# Fitting a minibinder to the PCI domain of COP9 signalosome subunit 1

How can two helices cover a broad patch of aromatic and aliphatic side chains while also satisfying the arginines, histidines and acids around it? That is the problem facing a 65-residue minibinder on the PCI domain of COP9 signalosome complex subunit 1 from Emericella nidulans.

Target sequence: SYLEAANSFIATDPSLGDTFNEVLTSNDVAVYGGLCALASMDRNELQRRVLDNSSFRNFLELEPHIRRAISFFCNSKFRPCLEILEAYRADYLLDIHLQRHVQVLYNRIRTKSIQQYLIPFNRVSLESMAKIFVLGNPTSQSSQSDSKSAFVQELISLIQDGTLDARIDLEKHVLVSTQGDK

Starting binder: DDDDDDDDDEKEKKKLKKFLKFLKNFISLLKQLMKADESDDEDADEKIERIIDQMINAFRSFLAN

Folding the sequences together gives this model.
């Protein structure tokens, strides 16, 4: 199986012993492979190529939270997907000093989730989006308000760089899709 | 049982070969990613982005089969 092949390869490749004495295992491949899939594939691709691919899906069970995150994404449960990833960030990305690549991957996954969420909508309230994409359980109003402002700024930045085909109506507090605009 | 196992055994060997080739490449990229993340180079962020793109391309190419 893929698991047996990966374990055999890792055991016989001495270059995999790094200066950090970091253990690169089949679990690491499952984590980073799953993150790469989430960062780059839409729901249909993830379903067909990852979840319906029983050999690779079984390999992902080495890291069940990754497989669960992918399943949530495919079912449009974007908040649970992002929450699982955030909860396990430090547990699976072994060296706290190497957090930049984690941030890049998580930002890509978050951006892809926003893109996928918006596909069926011509118009959506920023409040509805914030309920999905502003994570955490803040205990103060000012912390929550800052997080919602940061989210609106994030959306503006994504529109300005062309990632989202949309515009924001700040008076009505909505995002309006311009995808396929007539 | 056909000990010839012509199609199934041959296909399984090919799938494992492709997986191992992908694995070698992906692990090499993962090591490069971690090394770039350690770096104080001014272009470290761009290098991290490029390596992630390479990892994504390797993964998508593997799954395309």
């Amino acid at each position: 199986s893929y698991l047996e092949a990966a374990n055999s390869f890792i055991a016989t490749d001495p270059s995999l012993g790094d200066t950090f004495n970091e253990v690169l295992t089949s679990n690491d491949v499952a984590v980073y492979g799953g993150l790469c899939a989430l960062a780059s594939m839409d729901r249909n691709e993830l379903q067909r190529r990852v979840l319906d691919n029983s050999s690779f899906r079984n390999f992902l069970e080495l890291e069940p939270h990754i497989r669960r995150a992918i399943s949530f994404f495919c079912n449009s449960k974007f908040r649970p997907c992002l929450e699982i990833l955030e909860a396990y960030r430090a547990d699976y990305l072994l060296d706290i000093h190497l957090q930049r690549h984690v941030q890049v991957l998580y930002n890509r996954i978050r951006t892809k989730s926003i893109q996928q969420y918006l596909i069926p909508f011509n118009r959506v309230s920023l409040e509805s989006m914030a309920k999905i994409f502003v994570l955490g359980n803040p205990t103060s109003q000012s912390s929550q308000s800052d997080s919602k402002s940061a989210f609106v700024q994030e959306l503006i930045s994504l529109i300005q760089d062309g990632t989202l085909d949309a515009r924001i109506d700040l008076e009505k507090h909505v995002l309006v899709s311009t995808q396929g605009d007539k | 049982d056909d000990d010839d196992d012509d199609d199934d055994d041959e296909k399984e060997k090919k799938k494992l070969k492709k997986f191992l080739k992908f694995l070698k490449n992906f692990i090499s990229l993962l090591k490069q990613l971690m090394k770039a993340d350690e770096s104080d180079d001014e272009d470290a962020d761009e290098k991290i982005e490029r390596i992630i793109d390479q990892m994504i391309n390797a993964f998508r190419s593997f799954l395309a089969n």

All structures and binding effects here are computed, not measured. Each mutant carries edits to the template, meaning the best binder so far.

## L30I, E49M, I56P

Problem: Do L30I, E49M and I56P sacrifice predicted binding strength?

Solution: Yes, predicted strength drops sharply, and no reliable pose emerges. In the template, L30 touches target L24 and Y32, E49 pairs with target R108, and I56 meets target C36 and S40. Proline probably distorts the second helix, while methionine cannot keep the salt bridge.

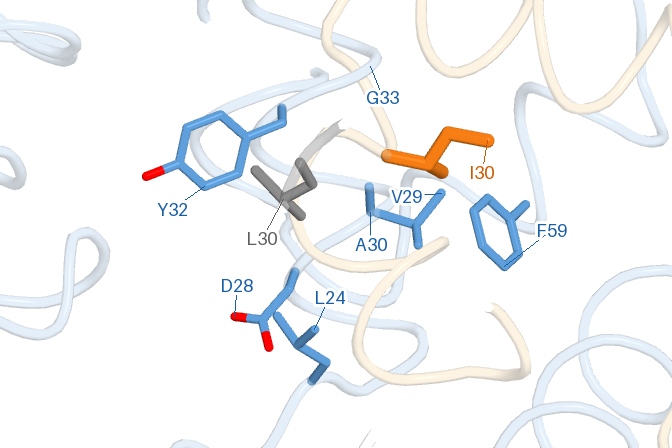
L30I is overlaid on the template's pose near target L24 and Y32, with the old side chain gray, the new orange and target residues blue. Throughout, dashed lines are the polar contacts of just the one model drawn; the text follows the consensus of the predictions, so the two can differ.

## K31I, I52F, M55L

Problem: Would the K31I, I52F, M55L mutant lose its modelled grip?

Solution: Yes, its modelled grip would loosen greatly, leaving its placement uncertain. Isoleucine cannot reproduce K31's hydrogen bond to the target's S15 backbone. Phenylalanine may crowd the space I52 fills against target V104, L105 and R108, and leucine may suit target Y32 and C36 less well than flexible M55.

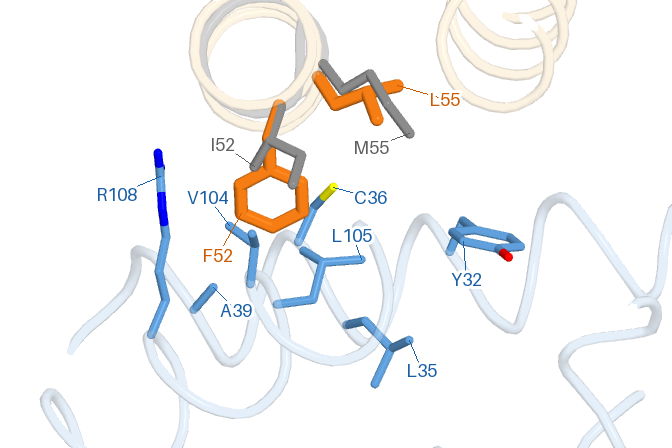
I52F and M55L are overlaid on the template's pose near target Y32, C36 and L105.

## L30I, K31R, D37S

Problem: What happens to predicted affinity with L30I, K31R and D37S?

Solution: Predicted affinity rises, and this mutant becomes the template. I30 still touches target L24 and Y32, while R31 keeps its packing but loses the bond to target S15. S37 gives up aspartate's salt bridge to target R100, keeps a hydrogen bond to H101 and adds bonds to the target backbone at H97 and H101. No single edit can be credited.

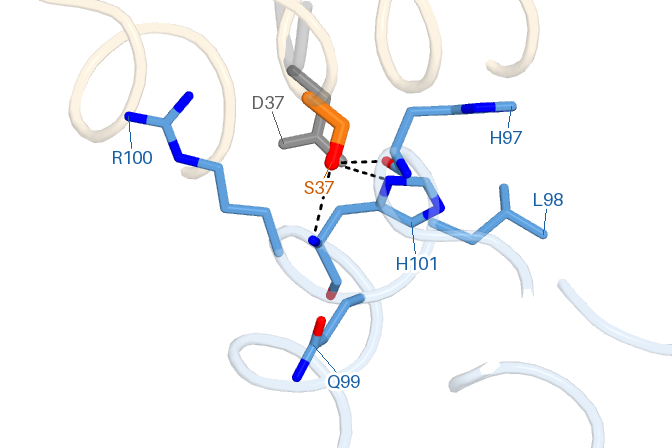
D37S is shown with target H97, R100 and H101.

## I27W, R31Y, M34I

Problem: Do I27W, R31Y and M34I sacrifice computed binding strength?

Solution: Yes, much of the computed strength is lost. Both new rings reach target F20 and leave target L16. Whereas M34 nestles against target L24, Y32 and L98, I34 only grazes H101. The rings may be too bulky to preserve the helix's fit.

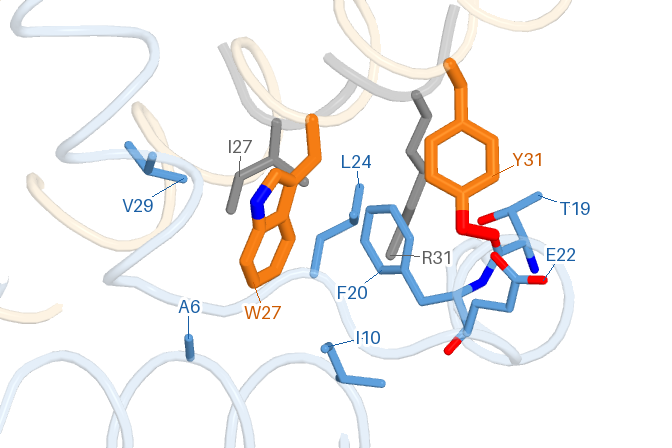
I27W and R31Y appear with target I10, F20 and L24.

## F26H, S39N, M55L

Problem: Would the F26H, S39N, M55L mutant lose its predicted grip?

Solution: Yes, its predicted grip would loosen severely, with no dependable pose. Binder F26 lies on target V29, Y32 and G33, a largely nonpolar surface that probably suits histidine poorly. Binder S39 bonds to target R100 through its backbone, which asparagine could also do. M55L, beside target Y32 and C36, may contribute.

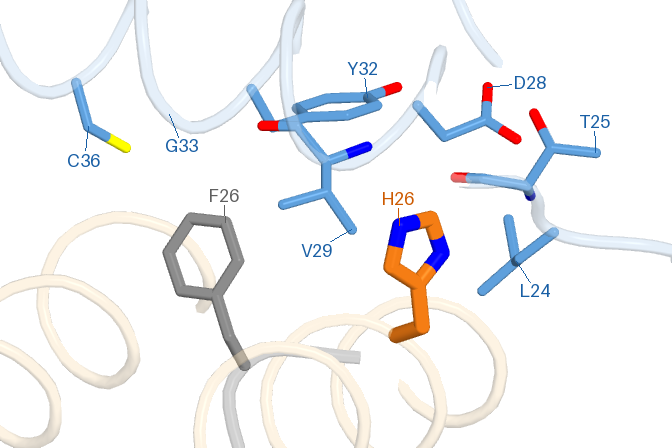
F26H is placed on the template's pose beside target V29, Y32 and G33.

## K15I, L33M, E38Q

Problem: What happens to computed affinity with K15I, L33M and E38Q?

Solution: Computed affinity falls steeply. Yet I15 meets target Y2 more fully than lysine does, M33 retains target Y32 and H101, and Q38 keeps target H97 while adding F20. These contacts do not explain the loss.

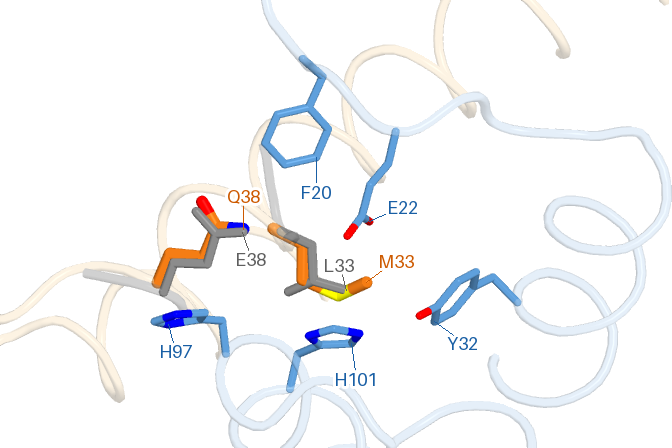
E38Q and L33M appear with target F20, Y32, H97 and H101.

## F19M, L20K, F62W

Problem: Do F19M, L20K and F62W sacrifice predicted binding strength?

Solution: No, predicted strength improves, and these edits join the template. F62 has no stable contact, whereas W62 rests against target S55, F56 and F59. M19 keeps target Y2 and A6, trading target F59 for A5, and K20 touches target F9 as leucine does. The broader tryptophan ring plausibly helps, though its effect is not isolated.

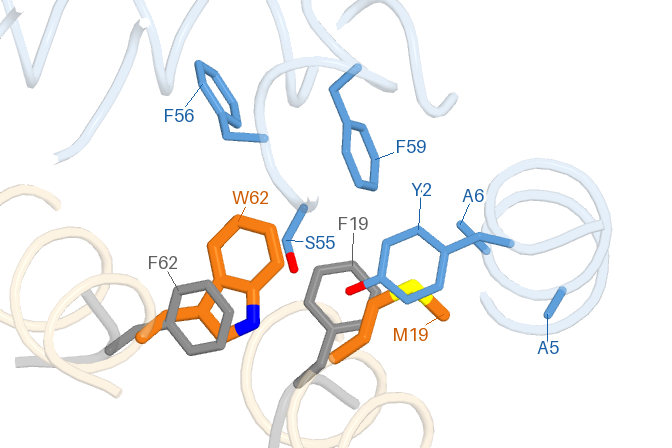
F19M and F62W are shown with target Y2, A5, F56 and F59.

## D3G, I27L, M34K

Problem: Would the D3G, I27L, M34K mutant lose its modelled grip?

Solution: No, its modelled grip stays about the same, so the template stands. Binder position 3 makes no lasting contact, and L27 keeps isoleucine's partners. K34 loses target L24 but retains Y32 and L98, perhaps because lysine's hydrocarbon stem partly imitates methionine.

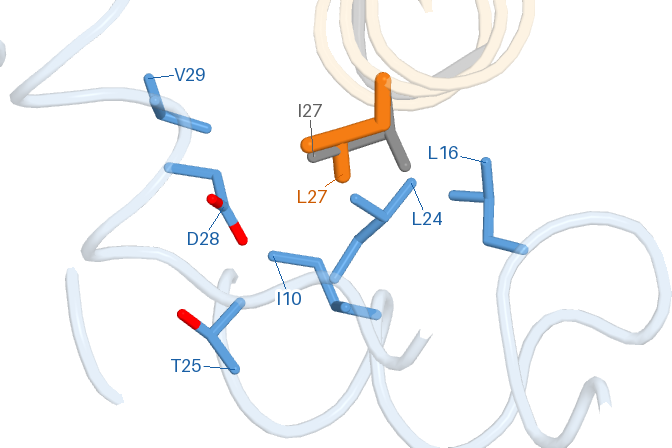
I27L appears among target I10, L16, L24 and V29.

## M19I, I52M, D53Q

Problem: What happens to expected affinity with M19I, I52M and D53Q?

Solution: Expected affinity falls sharply, and the pose is unresolved. Neutral glutamine cannot replace D53's salt bridge to target R108. The other edits alter branching where M19 meets target Y2, A5 and A6 and where I52 meets target V104, L105 and R108. Charge, shape or both may be responsible.

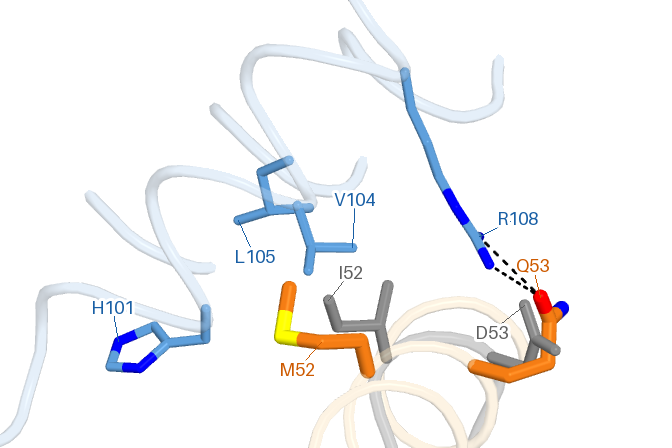
I52M and D53Q are shown with target V104, L105 and R108.

## D2H, I27L, D40A

Problem: Do D2H, I27L and D40A sacrifice computed binding strength?

Solution: No, computed strength is roughly preserved, and the template is kept. Binder loop positions 2 and 40 have no steady partners before or after. L27 holds target I10 and L24 but here loses L16 and V29, suggesting some latitude in this packing.

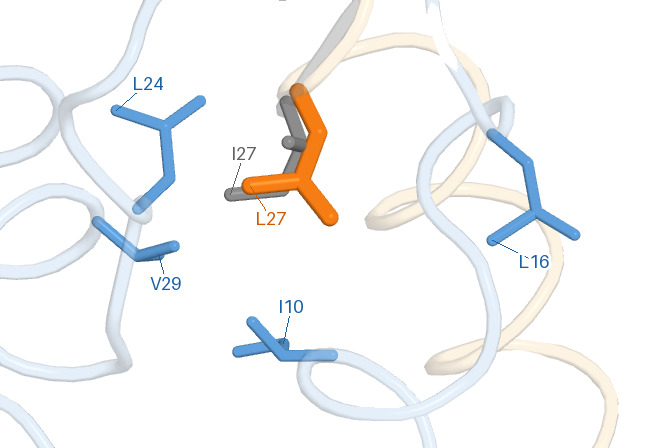
I27L is drawn with target I10, L16, L24 and V29.

## I30M, M55D, W62M

Problem: Would the I30M, M55D, W62M mutant lose its predicted grip?

Solution: Yes, its predicted grip would loosen greatly, leaving no trustworthy pose. Aspartate would put a charge where M55 meets target Y32 and C36, probably at a high cost in lost hydration. The mutant also removes W62's ring from target F56 and F59 and reshapes the side chain facing target L24 and Y32.

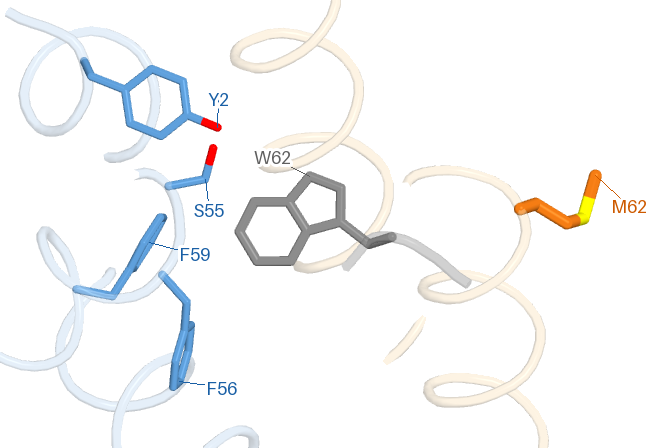
W62M is overlaid on the template's pose near target S55, F56 and F59.

## L23E, F26L, E49H

Problem: What happens to modelled affinity with L23E, F26L and E49H?

Solution: Modelled affinity falls a long way. L23 touches target A6, F9, I10, V29 and F59; E23 keeps only V29, adding a hydrogen bond to target S26. Binder L26 loses target Y32 and G33. H49 touches target V104 and replaces the R108 salt bridge with a hydrogen bond. The new polar bonds probably cannot repay the lost nonpolar packing.

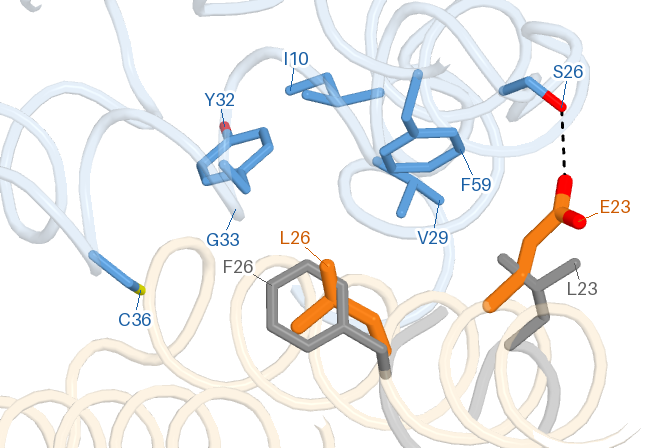
L23E and F26L appear with target I10, S26, V29 and Y32.

## L23M, S37P, L63R

Problem: Do L23M, S37P and L63R sacrifice predicted binding strength?

Solution: Yes, predicted strength suffers heavily, and the binder cannot be placed reliably. Proline lacks the hydrogen-bond donors that S37 offers near target H97 and H101, and may strain the helix. Methionine could disturb L23's fit around target F9 and I10. L63 only brushes the target, but arginine there might repel target R49.

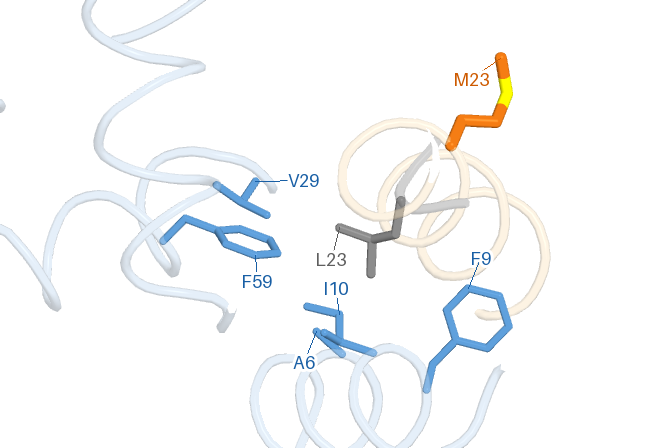
L23M is placed on the template's pose among target A6, F9, I10 and V29.

## K24V, K35R, S37D

Problem: Would the K24V, K35R, S37D mutant lose its computed grip?

Solution: No, its computed grip is much the same, and the template remains. V24 keeps target F9, and R35 newly skims target F20. D37 regains the salt bridge to target R100, while contacts with target H97 and L98 disappear. Serine and aspartate appear to offer comparable polar networks here.

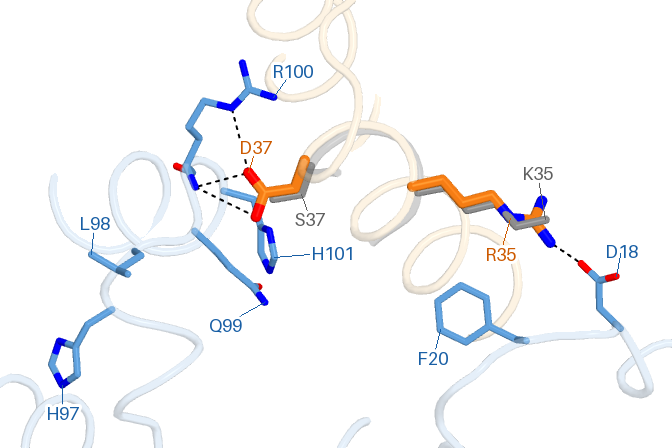
S37D and K35R are shown with target F20, R100 and H101.

## S37E, D45Q, R60I

Problem: What happens to predicted affinity with S37E, D45Q and R60I?

Solution: Predicted affinity plunges, with no convincing pose. The edits remove the charges pairing D45 with target R100 and R60 with target E45. Isoleucine's side chain also cannot hydrogen-bond to the target's S40 backbone, and glutamate may be too long for S37's place beside target H101. Any of these could contribute.

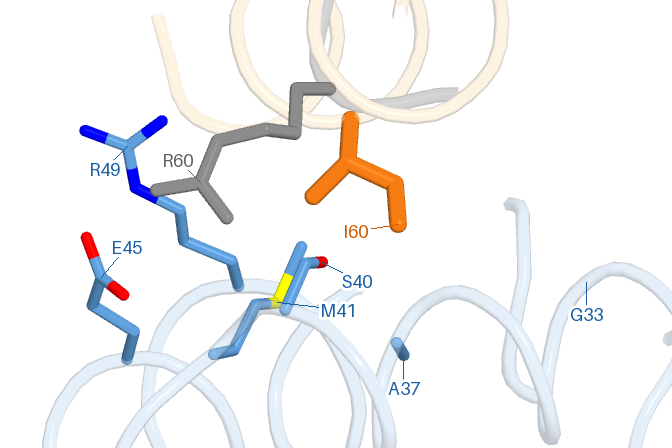
R60I is overlaid on the template's pose near target S40, M41 and E45.

## K15Q, E38D, A64L

Problem: Do K15Q, E38D and A64L sacrifice modelled binding strength?

Solution: No, modelled strength is about preserved, leaving the template unchanged. D38 escapes E38's like-charge approach to target D95 and hydrogen-bonds to H97. L64 meets target R49 more fully than alanine, while Q15 draws away from target Y2. These peripheral changes may cancel or matter little.

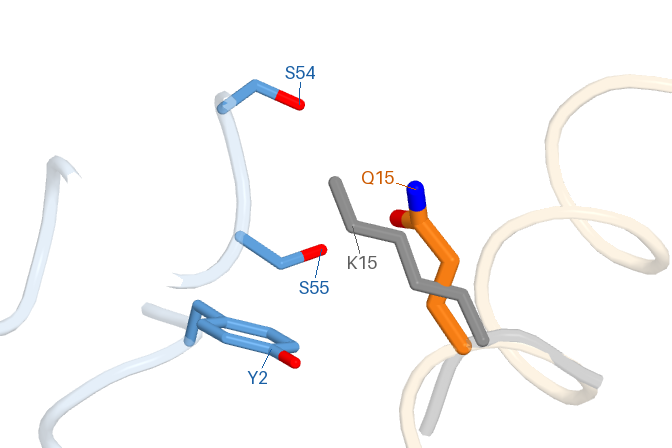
K15Q appears with target Y2, S54 and S55.

## K24Q, I27V, R60K

Problem: Would the K24Q, I27V, R60K mutant lose its predicted grip?

Solution: No, its predicted grip stays roughly level, and the edits are not carried forward. Q24 leaves target F9, and V27 loses target L16 and V29. K60 drops the salt bridge to target E45 but still bonds to the S40 backbone and adds a bond to R49. A new salt bridge from binder R31 to target D13 may also compensate.

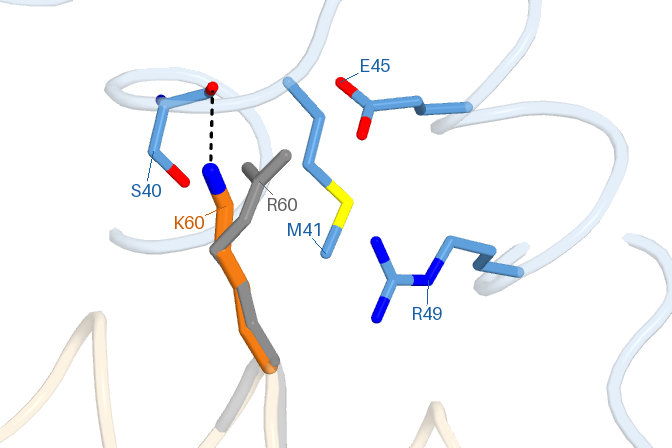
R60K is shown with target S40, M41, E45 and R49.

## The resulting binder

The best design carries F19M, L20K, L30I, K31R, D37S and F62W. It is predicted to bind far better than the starting binder, with a confidently modelled interface.

Final binder: DDDDDDDDDEKEKKKLKKMKKFLKNFISLIRQLMKASESDDEDADEKIERIIDQMINAFRSWLAN

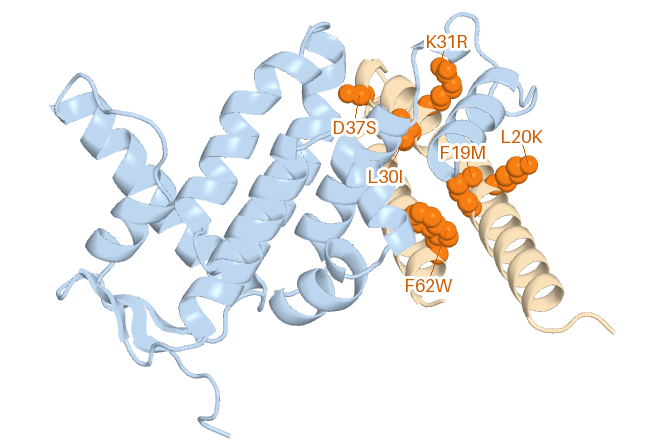
The whole complex shows the target in pale blue, the binder in pale orange and side chains that differ from the start as orange spheres.

## What this target wants from a binder

Because the edits come in groups, preferences at single positions are inferences. The predictions favor a continuous nonpolar face. On the first helix, binder M19, L23, F26, I27 and I30 cover target Y2, F9, I10, L24, V29 and Y32. On the second, binder I52, M55, I56 and F59 cover target V104, L105, C36 and M41, and W62 lays a large ring against target F56 and F59. Binder position 27 also accepts leucine or valine, and position 34 accepts lysine.

Around this face, the predictions favor acids at binder positions 45, 49 and 53, opposite target R100 and R108. They also favor serine or aspartate at binder position 37, beside target H101, and arginine or lysine at position 60, reaching the target's S40 backbone.

They argue against prolines in the helices, polar replacements at binder positions 23, 26 and 55, bulky rings at 27, 31 and 52, and removal of the acids that face the target's arginines.